Researcher: Which surface of the transcriptional regulatory protein DegU does this 81-residue minibinder cover?

The target sequence is MPEPSGTAPLRVVIAEDHYLVREGTRRLLEDTGEVDVLAAVGTATELLDAVARLLPDVVIADIRMPPGHHTEGITAAHAIRAAHPGIGVVVLSQHANENYAFDLFRRGTDGLAYLLKERIGEVDELLRALREVTAGRSVVDPRIVEVLIGSHARAADAPLSHLTRRELDVLRQMAEGKTNRAIADSLTLSESTIEKHVNSTFAKLGLAEIPQLHRRVSAVLAYLRHTPAGPG

The starting binder is SLSAEEVIKMIFSKVVKGEFVVEPELDKFEKIMRKSKKEDKLRKALKKYRKLLRKADAEGDRDKAKRLFIRLIIKFHKILN

The two are predicted to dock like this:
Amino acid sequence: MPEPSGTAPLRVVIAEDHYLVREGTRRLLEDTGEVDVLAAVGTATELLDAVARLLPDVVIADIRMPPGHHTEGITAAHAIRAAHPGIGVVVLSQHANENYAFDLFRRGTDGLAYLLKERIGEVDELLRALREVTAGRSVVDPRIVEVLIGSHARAADAPLSHLTRRELDVLRQMAEGKTNRAIADSLTLSESTIEKHVNSTFAKLGLAEIPQLHRRVSAVLAYLRHTPAGPG
Amino acid sequence: SLSAEEVIKMIFSKVVKGEFVVEPELDKFEKIMRKSKKEDKLRKALKKYRKLLRKADAEGDRDKAKRLFIRLIIKFHKILN
């Protein structure tokens, strides 16, 4: 049966290990009339079981969950996206963390959102993120973008108009999750030529001076923040 | 005596059932705050939500007051843990 779209309530599974946060989130979302919480569970294993059984539109998951309290939510997000490309995943963390953003988005951004847990209290923003990822788009909490860009806030606000057409094509394909090799194949160019376009794109976006491992993810997030909703 | 978490769970139950009165529930949050080692952080949060809850109460907006209490409960949990 095809997934309803448009006006139907979003079918959501929540994974949060603390009872008050779990039940409070459920209540806040359901009170909007726009969400049907199919299950609210406390572990990553329970989340994966619930997703397989219930096939929600979108999942909300803490990054850190029992038993390890490491990055179980990111691992679950990848598993869900791999097995069910139509299911959106919103992951939450207590604090902004660039390594979490890198881990989450390294395989592409489609259908994924990374928000701070404080967004639970901002129900309209959480609901917007749920709708965006269900539509296959991506959302990153602005506070997390600030951390990723750091002291190079100018790069995060830089207009994409300084990129050549080829550089923009390359950046768009990075946002789709393609490797440099896959982009090279798509554009019928050598991988070394793609690497040059990627490096030029980083320089034009002000990312060449960032000592971080995450230039690629930062470039993709800059693209998503500054482009209108359009071809994904 | 009841722990902060037990009191918060009782408040949550009343709030979701719609059986709350704004000022008595705010008094319970204040008592939790005054007994906590994290009083300064809790005071800042409570100051914000008290103002919003009193406004919603004055407007007769029970649904908004319910949502604000749930947000306050989550905020207190974050600070206490």

Modeller: It covers a mostly helical stretch from DegU His18 to Asp31, along with Gln94 and the area around Gly121, using its first and fourth helices. All structures and binding outcomes here are computed predictions, not measurements.

Researcher: Is Phe12Leu, in the binder's first helix, a gain, a loss or neutral for binding?

Modeller: A predicted loss. Phe12 rests against target Leu20, Glu23 and Gly24. The variant has no reliable placement, but leucine probably fills less of the space beside a glycine than the ring does.

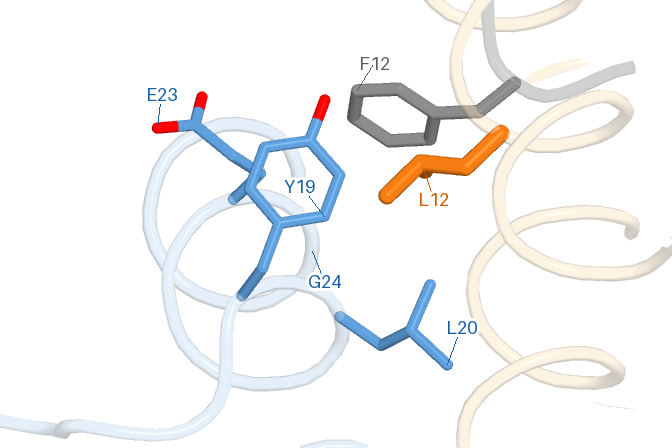
Phe12Leu, with the old side chain gray, the new one orange, and target Tyr19, Leu20, Glu23 and Gly24 blue. In every panel, a dashed line is a polar contact in that particular model; some don't hold up in repeat predictions, and the text doesn't count them.

Researcher: Does Phe12Asn/His77Gln weaken or strengthen the binder's grip?

Modeller: It weakens the predicted grip. Besides the Phe12 ring, it removes fourth-helix His77, which hydrogen-bonds to target His18 and touches Val21. The new contacts are uncertain, and neither substitution can be blamed alone.

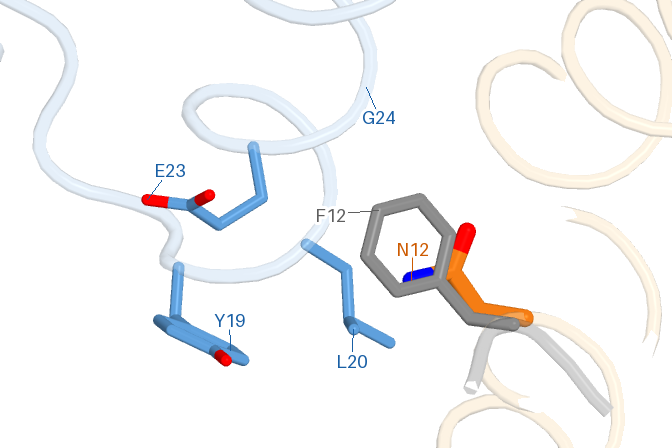
Phe12Asn beside target Tyr19, Leu20, Glu23 and Gly24.

Researcher: What would you anticipate from Arg71Ser, in the fourth helix?

Modeller: Essentially no change in predicted binding, so Arg71 stays. It hydrogen-bonds to the backbone of target Gly121. That bond may contribute little, though the serine variant cannot be positioned with confidence.

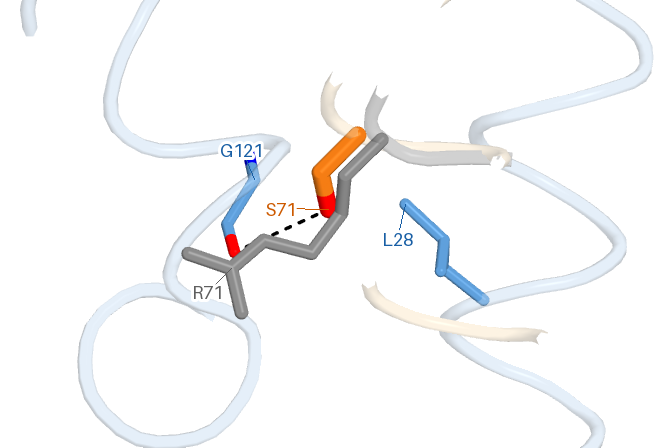
Arg71Ser with target Leu28 and Gly121.

Researcher: How do you rate Val16Trp, in the first helix?

Modeller: Most likely harmful to binding, as modelled. Val16 lies against target Arg27. Tryptophan may be too bulky there, but no dependable structure confirms that.

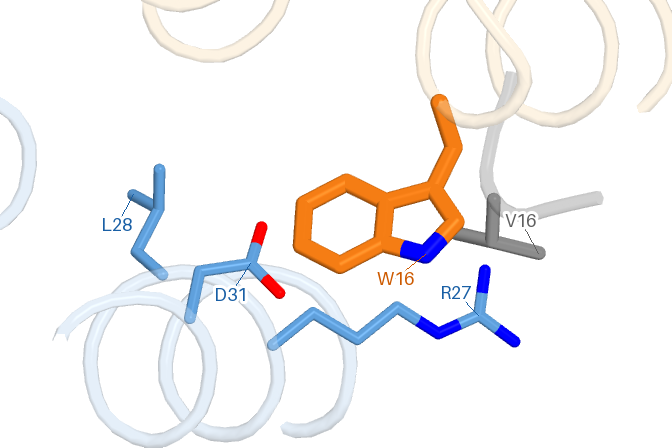
Val16Trp near target Arg27, Leu28 and Asp31.

Researcher: Does Ile74Asn, in the fourth helix, make a better or a worse binder?

Modeller: A worse one, by prediction. Ile74 covers target Gly24, where the lack of a side chain lets a nonpolar group approach the helix closely. Asparagine's position is unresolved, but burying its polar amide there would plausibly be costly.

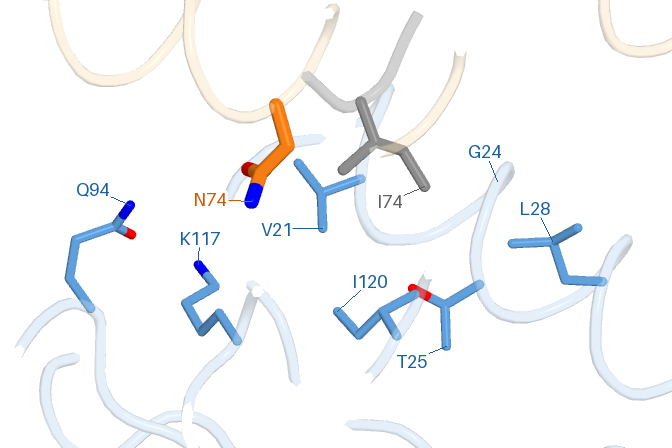
Ile74Asn amid target Val21, Gly24, Thr25, Leu28 and Ile120.

Researcher: True or false: Lys66Asn/Arg67Glu and the best design so far, still the starting one, bind about equally.

Modeller: False; the variant is predicted to bind worse. In the fourth helix, Lys66 sits near the like charge of target Arg27, while Arg67 touches Leu28 and forms a salt bridge with Asp31. Glutamate could repel Asp31, outweighing any relief from removing the lysine, but the substitutions come together and their geometry is uncertain.

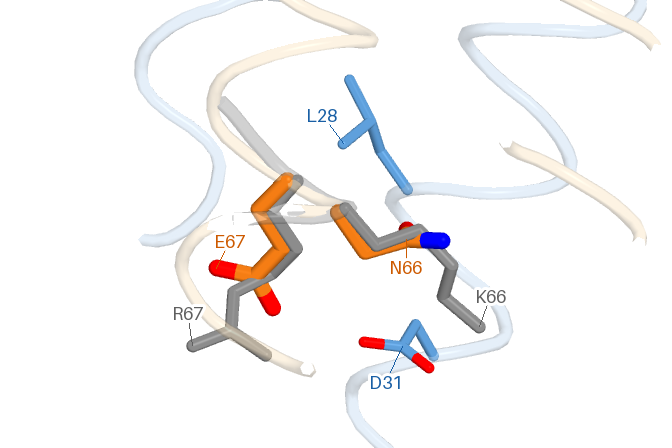
Lys66Asn/Arg67Glu laid onto the earlier design's pose, with target Leu28 and Asp31.

Researcher: Label Asp63Arg, also in the fourth helix: gain, loss or neutral?

Modeller: A predicted gain, and it becomes the best design so far. Asp63 has no lasting contact with DegU, whereas arginine forms a salt bridge with target Asp31 and hydrogen-bonds to its backbone. Replacing a negative charge with a long, positive side chain appears to suit this acidic spot.

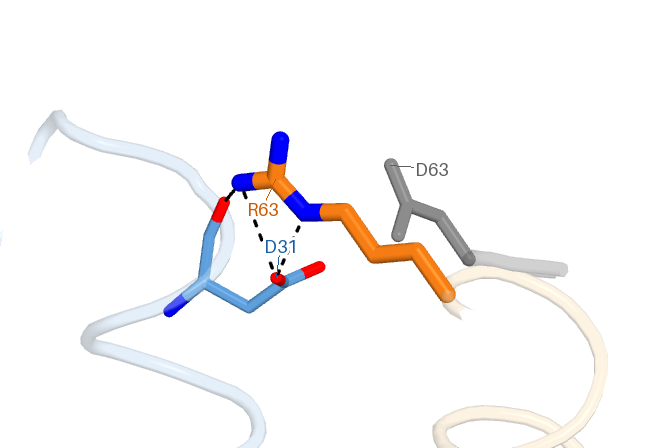
Asp63Arg with target Asp31.

Researcher: Does adding Phe12Tyr tighten or loosen the grip?

Modeller: It is expected to loosen it, so Phe12 stays. The ring here contacts target Tyr19, Leu20, Glu23 and Gly24. Tyrosine adds only a hydroxyl, which may lack room or a bonding partner, though the variant's arrangement is unclear.

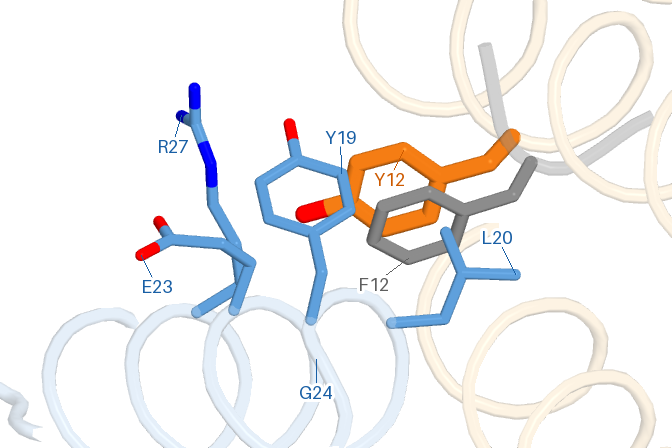
Phe12Tyr among target Tyr19, Leu20, Glu23, Gly24 and Arg27.

Researcher: What outcome do you expect from Lys78Leu, late in the fourth helix?

Modeller: A large predicted improvement, carried forward alongside Arg63. Lys78 only grazes target Gln94 and Glu118. Leucine settles against target Lys117, and its backbone hydrogen-bonds to Gln94. A nonpolar side chain probably suits the hydrocarbon stem of Lys117 better than another positive charge does.

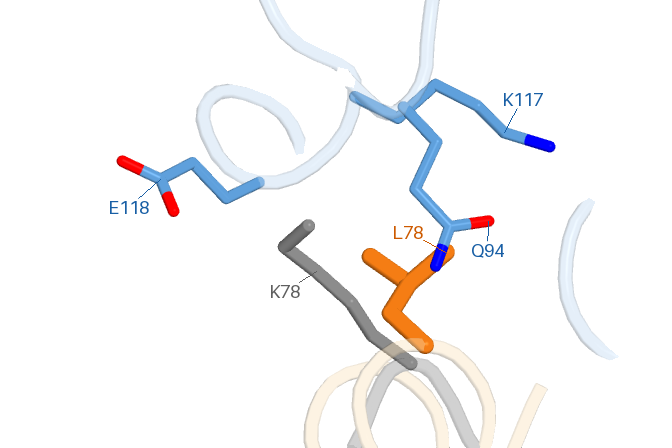
Lys78Leu beside target Gln94, Lys117 and Glu118.

Researcher: Rate Phe12Leu/Arg67Ile as a modification.

Modeller: Very harmful, according to the prediction. Leu12 keeps target Tyr19, Leu20 and Glu23 but no longer reaches Gly24. Ile67 touches target Leu28 and gives up the Asp31 salt bridge. Binder Ile8 and His77 gain contact with target Leu20, evidently without compensating. Phe12Leu already hurts alone in the starting design, so the lost bridge may add to that damage.

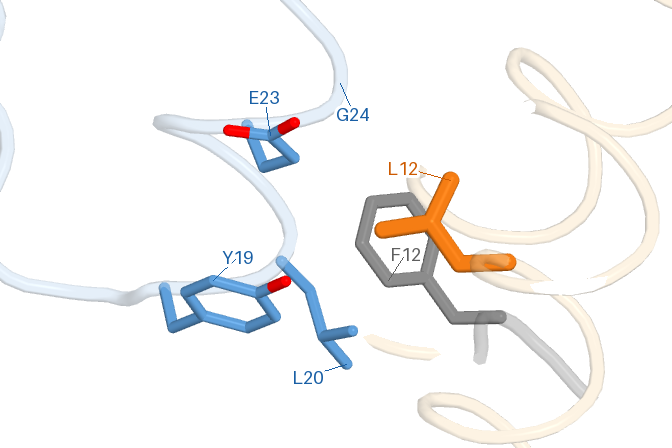
Phe12Leu against target Tyr19, Leu20, Glu23 and Gly24.

Researcher: Is the binder better or worse with Arg63Lys/Ile74Val?

Modeller: Worse, as computed. Lys63 just brushes target Asp31, without arginine's salt bridge and hydrogen bond. The smaller Val74 touches target Ile120 instead of Gly24, and binder Glu5 picks up a hydrogen bond to target His18. Both substitutions look conservative, yet each loses a contact, and either could explain the decline.

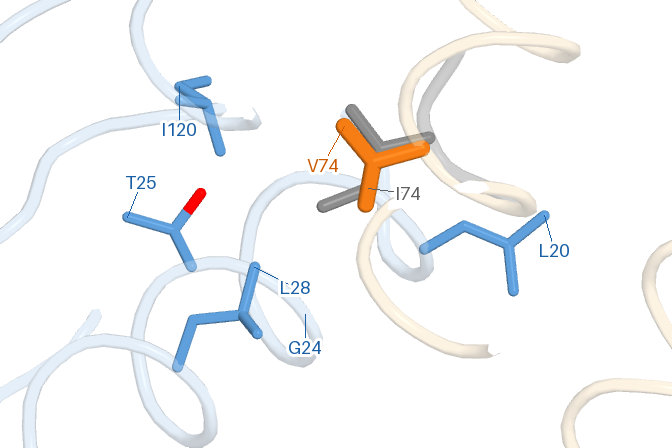
Ile74Val with target Leu20, Gly24, Thr25, Leu28 and Ile120.

Researcher: Suppose I claim Arg67Ile/Ile74Glu binds about as well as the best design so far. True or false?

Modeller: False; its predicted binding is far worse. No trustworthy placement emerges, but isoleucine cannot keep the salt bridge to target Asp31, and glutamate brings a charge to where Ile74 covers target Gly24. Both could contribute.

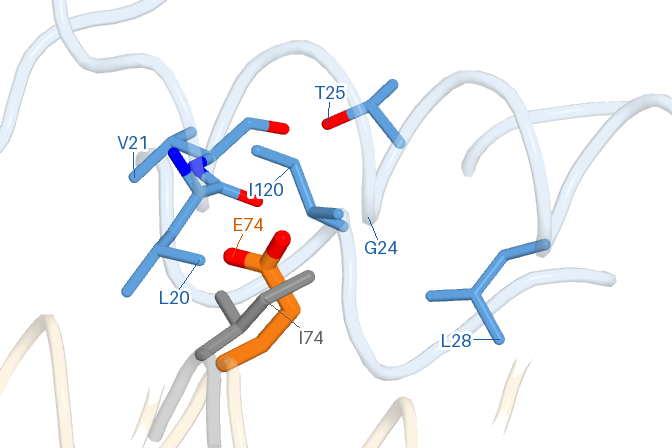
Ile74Glu near target Leu20, Val21, Gly24, Thr25, Leu28 and Ile120.

Researcher: Does Val16Gln/Leu78Ser count as a gain, a loss or neutral?

Modeller: A large predicted loss. Gln16 gives up valine's contact with target Arg27 and hardly reaches Tyr19. Ser78 keeps the backbone hydrogen bond to target Gln94 and adds one of its own, but loses Lys117. Binder Lys48 also gains a salt bridge with target Glu122. The added polar contacts seem unable to replace the lost packing, though each substitution's share is unknown.

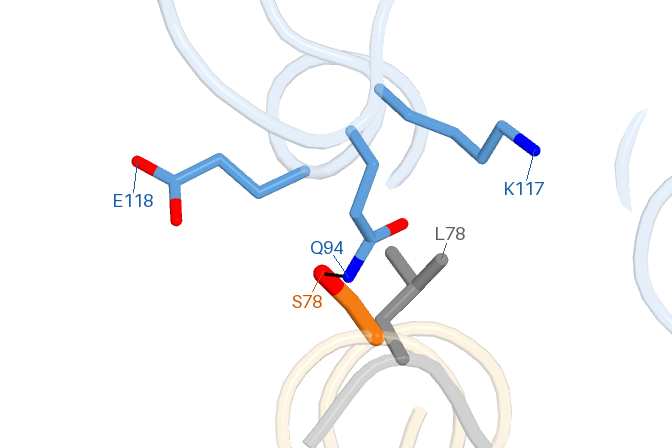
Leu78Ser with target Gln94, Lys117 and Glu118.

Researcher: Does Glu5Met, early in the first helix, weaken or strengthen the hold?

Modeller: Neither; the modelled hold is essentially unchanged, and Glu5 stays. Both side chains merely skim target Leu20, so the more hydrophobic methionine probably has little to bury itself against.

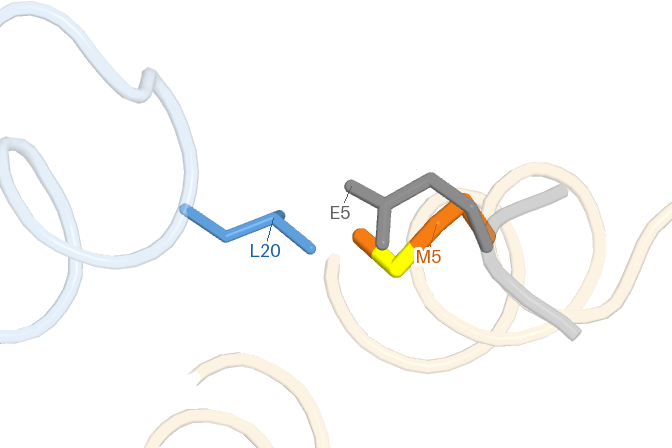
Glu5Met near target Leu20.

Researcher: What would you anticipate for Asn81Ser, at the binder's tail?

Modeller: Essentially the same predicted binding, so it is not kept. Asn81 makes only glancing contact with target Gln94. Serine hydrogen-bonds to it, and binder Glu5 bonds to target His18. Such peripheral bonds may do little more than replace bonds to water.

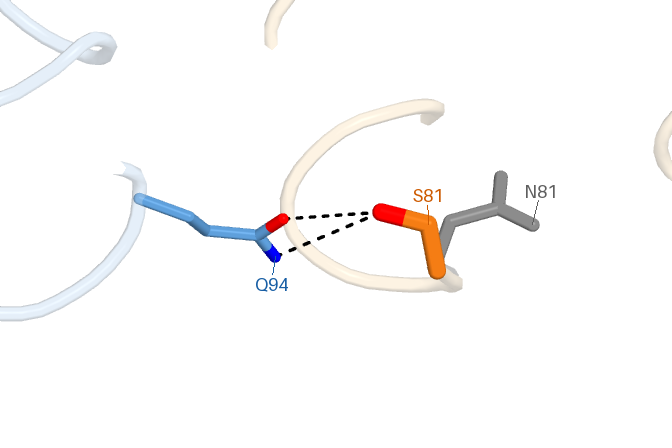
Asn81Ser beside target Gln94.

Researcher: How would you rate Phe20Pro/Pro24Glu?

Modeller: Most likely neutral for binding, by prediction, and it is not carried forward. Binder position 20 is in a loop and position 24 in the second helix. Neither has steady contact with DegU before or after, which fits the outcome.

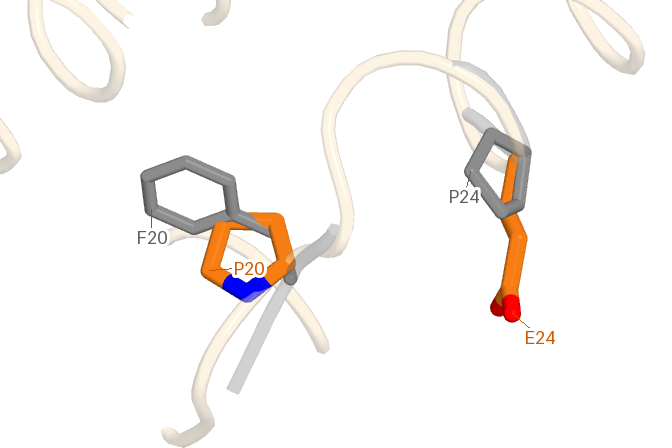
Phe20Pro/Pro24Glu, with no target residue close enough to draw.

Researcher: Does Arg71Ile/His77Ala turn this into a better or a worse binder?

Modeller: A better one in the predictions, and it becomes the best design so far. Ile71 loses arginine's hydrogen bond to target Gly121 but nestles against that residue while keeping Leu28. Ala77 touches target Leu20, where histidine meets His18 and Val21. Elsewhere, binder Ile8 and Ile73 gain contact with target Leu20, and Phe12 with Arg27, while binder Arg67 and Ile70 lose their packing against Asp31 and Arg27, respectively. This suggests a resettling toward nonpolar contact, for which neither substitution alone can be credited.

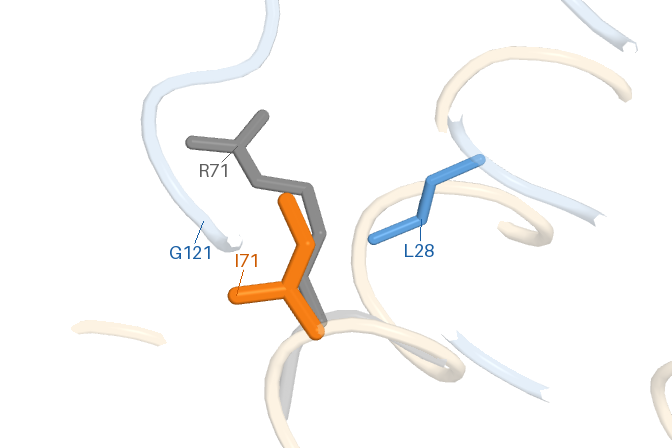
Arg71Ile with target Leu28 and Gly121.

Researcher: True or false: Lys9Ile, in the first helix, binds about as well as the best design so far.

Modeller: True, they are predicted to bind about equally, so Lys9 stays. Lysine already lies against target Leu20. Isoleucine keeps that contact and adds Tyr19, and the contacts do not explain why this brings no benefit.

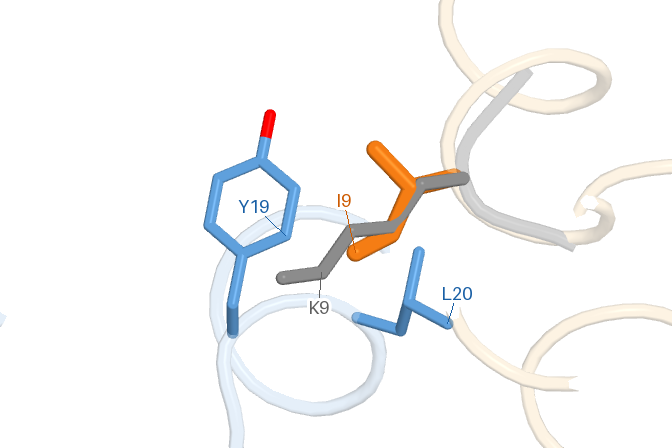
Lys9Ile beside target Tyr19 and Leu20.

Researcher: Which design is best overall?

Modeller: The one carrying Asp63Arg/Arg71Ile/His77Ala/Lys78Leu. It is predicted to bind far better than the starting design, and its interface is modelled with confidence.

Its sequence is SLSAEEVIKMIFSKVVKGEFVVEPELDKFEKIMRKSKKEDKLRKALKKYRKLLRKADAEGDRRKAKRLFIILIIKFALILN

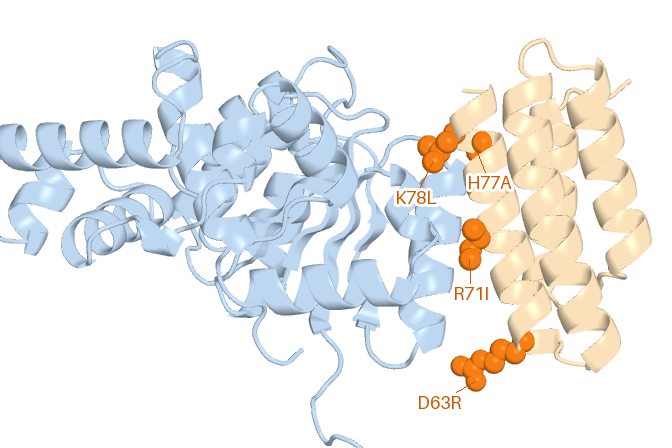
The whole final complex, with the target pale blue, the binder pale orange, and side chains that differ from the start as orange spheres.

Researcher: What does this surface of DegU want from a binder?

Modeller: The predictions favor a nonpolar core over target Leu20, Val21, Gly24 and Leu28. Binder Phe12, Ile70 and Ile74 surround Gly24, while Ile8, Lys9, Ile73 and Ala77 help cover Leu20. Phenylalanine at 12 outperforms both leucine and tyrosine, and compact valine at 16 outperforms tryptophan. Isoleucine at 71 and alanine at 77 are favored as a pair. Leucine at 78, which ends up against target Val21 and Lys117, gives the largest predicted gain. Beside this core, the predictions favor arginines at binder positions 63 and 67, both paired with target Asp31, although the evidence for 67 comes only from combined substitutions.

They argue against polar side chains at 74 and lysine at 78 and, less directly, against serine at 78 or giving up either salt bridge. Changes at binder positions 5, 9, 20, 24 and 81 make little predicted difference, even when they add a contact.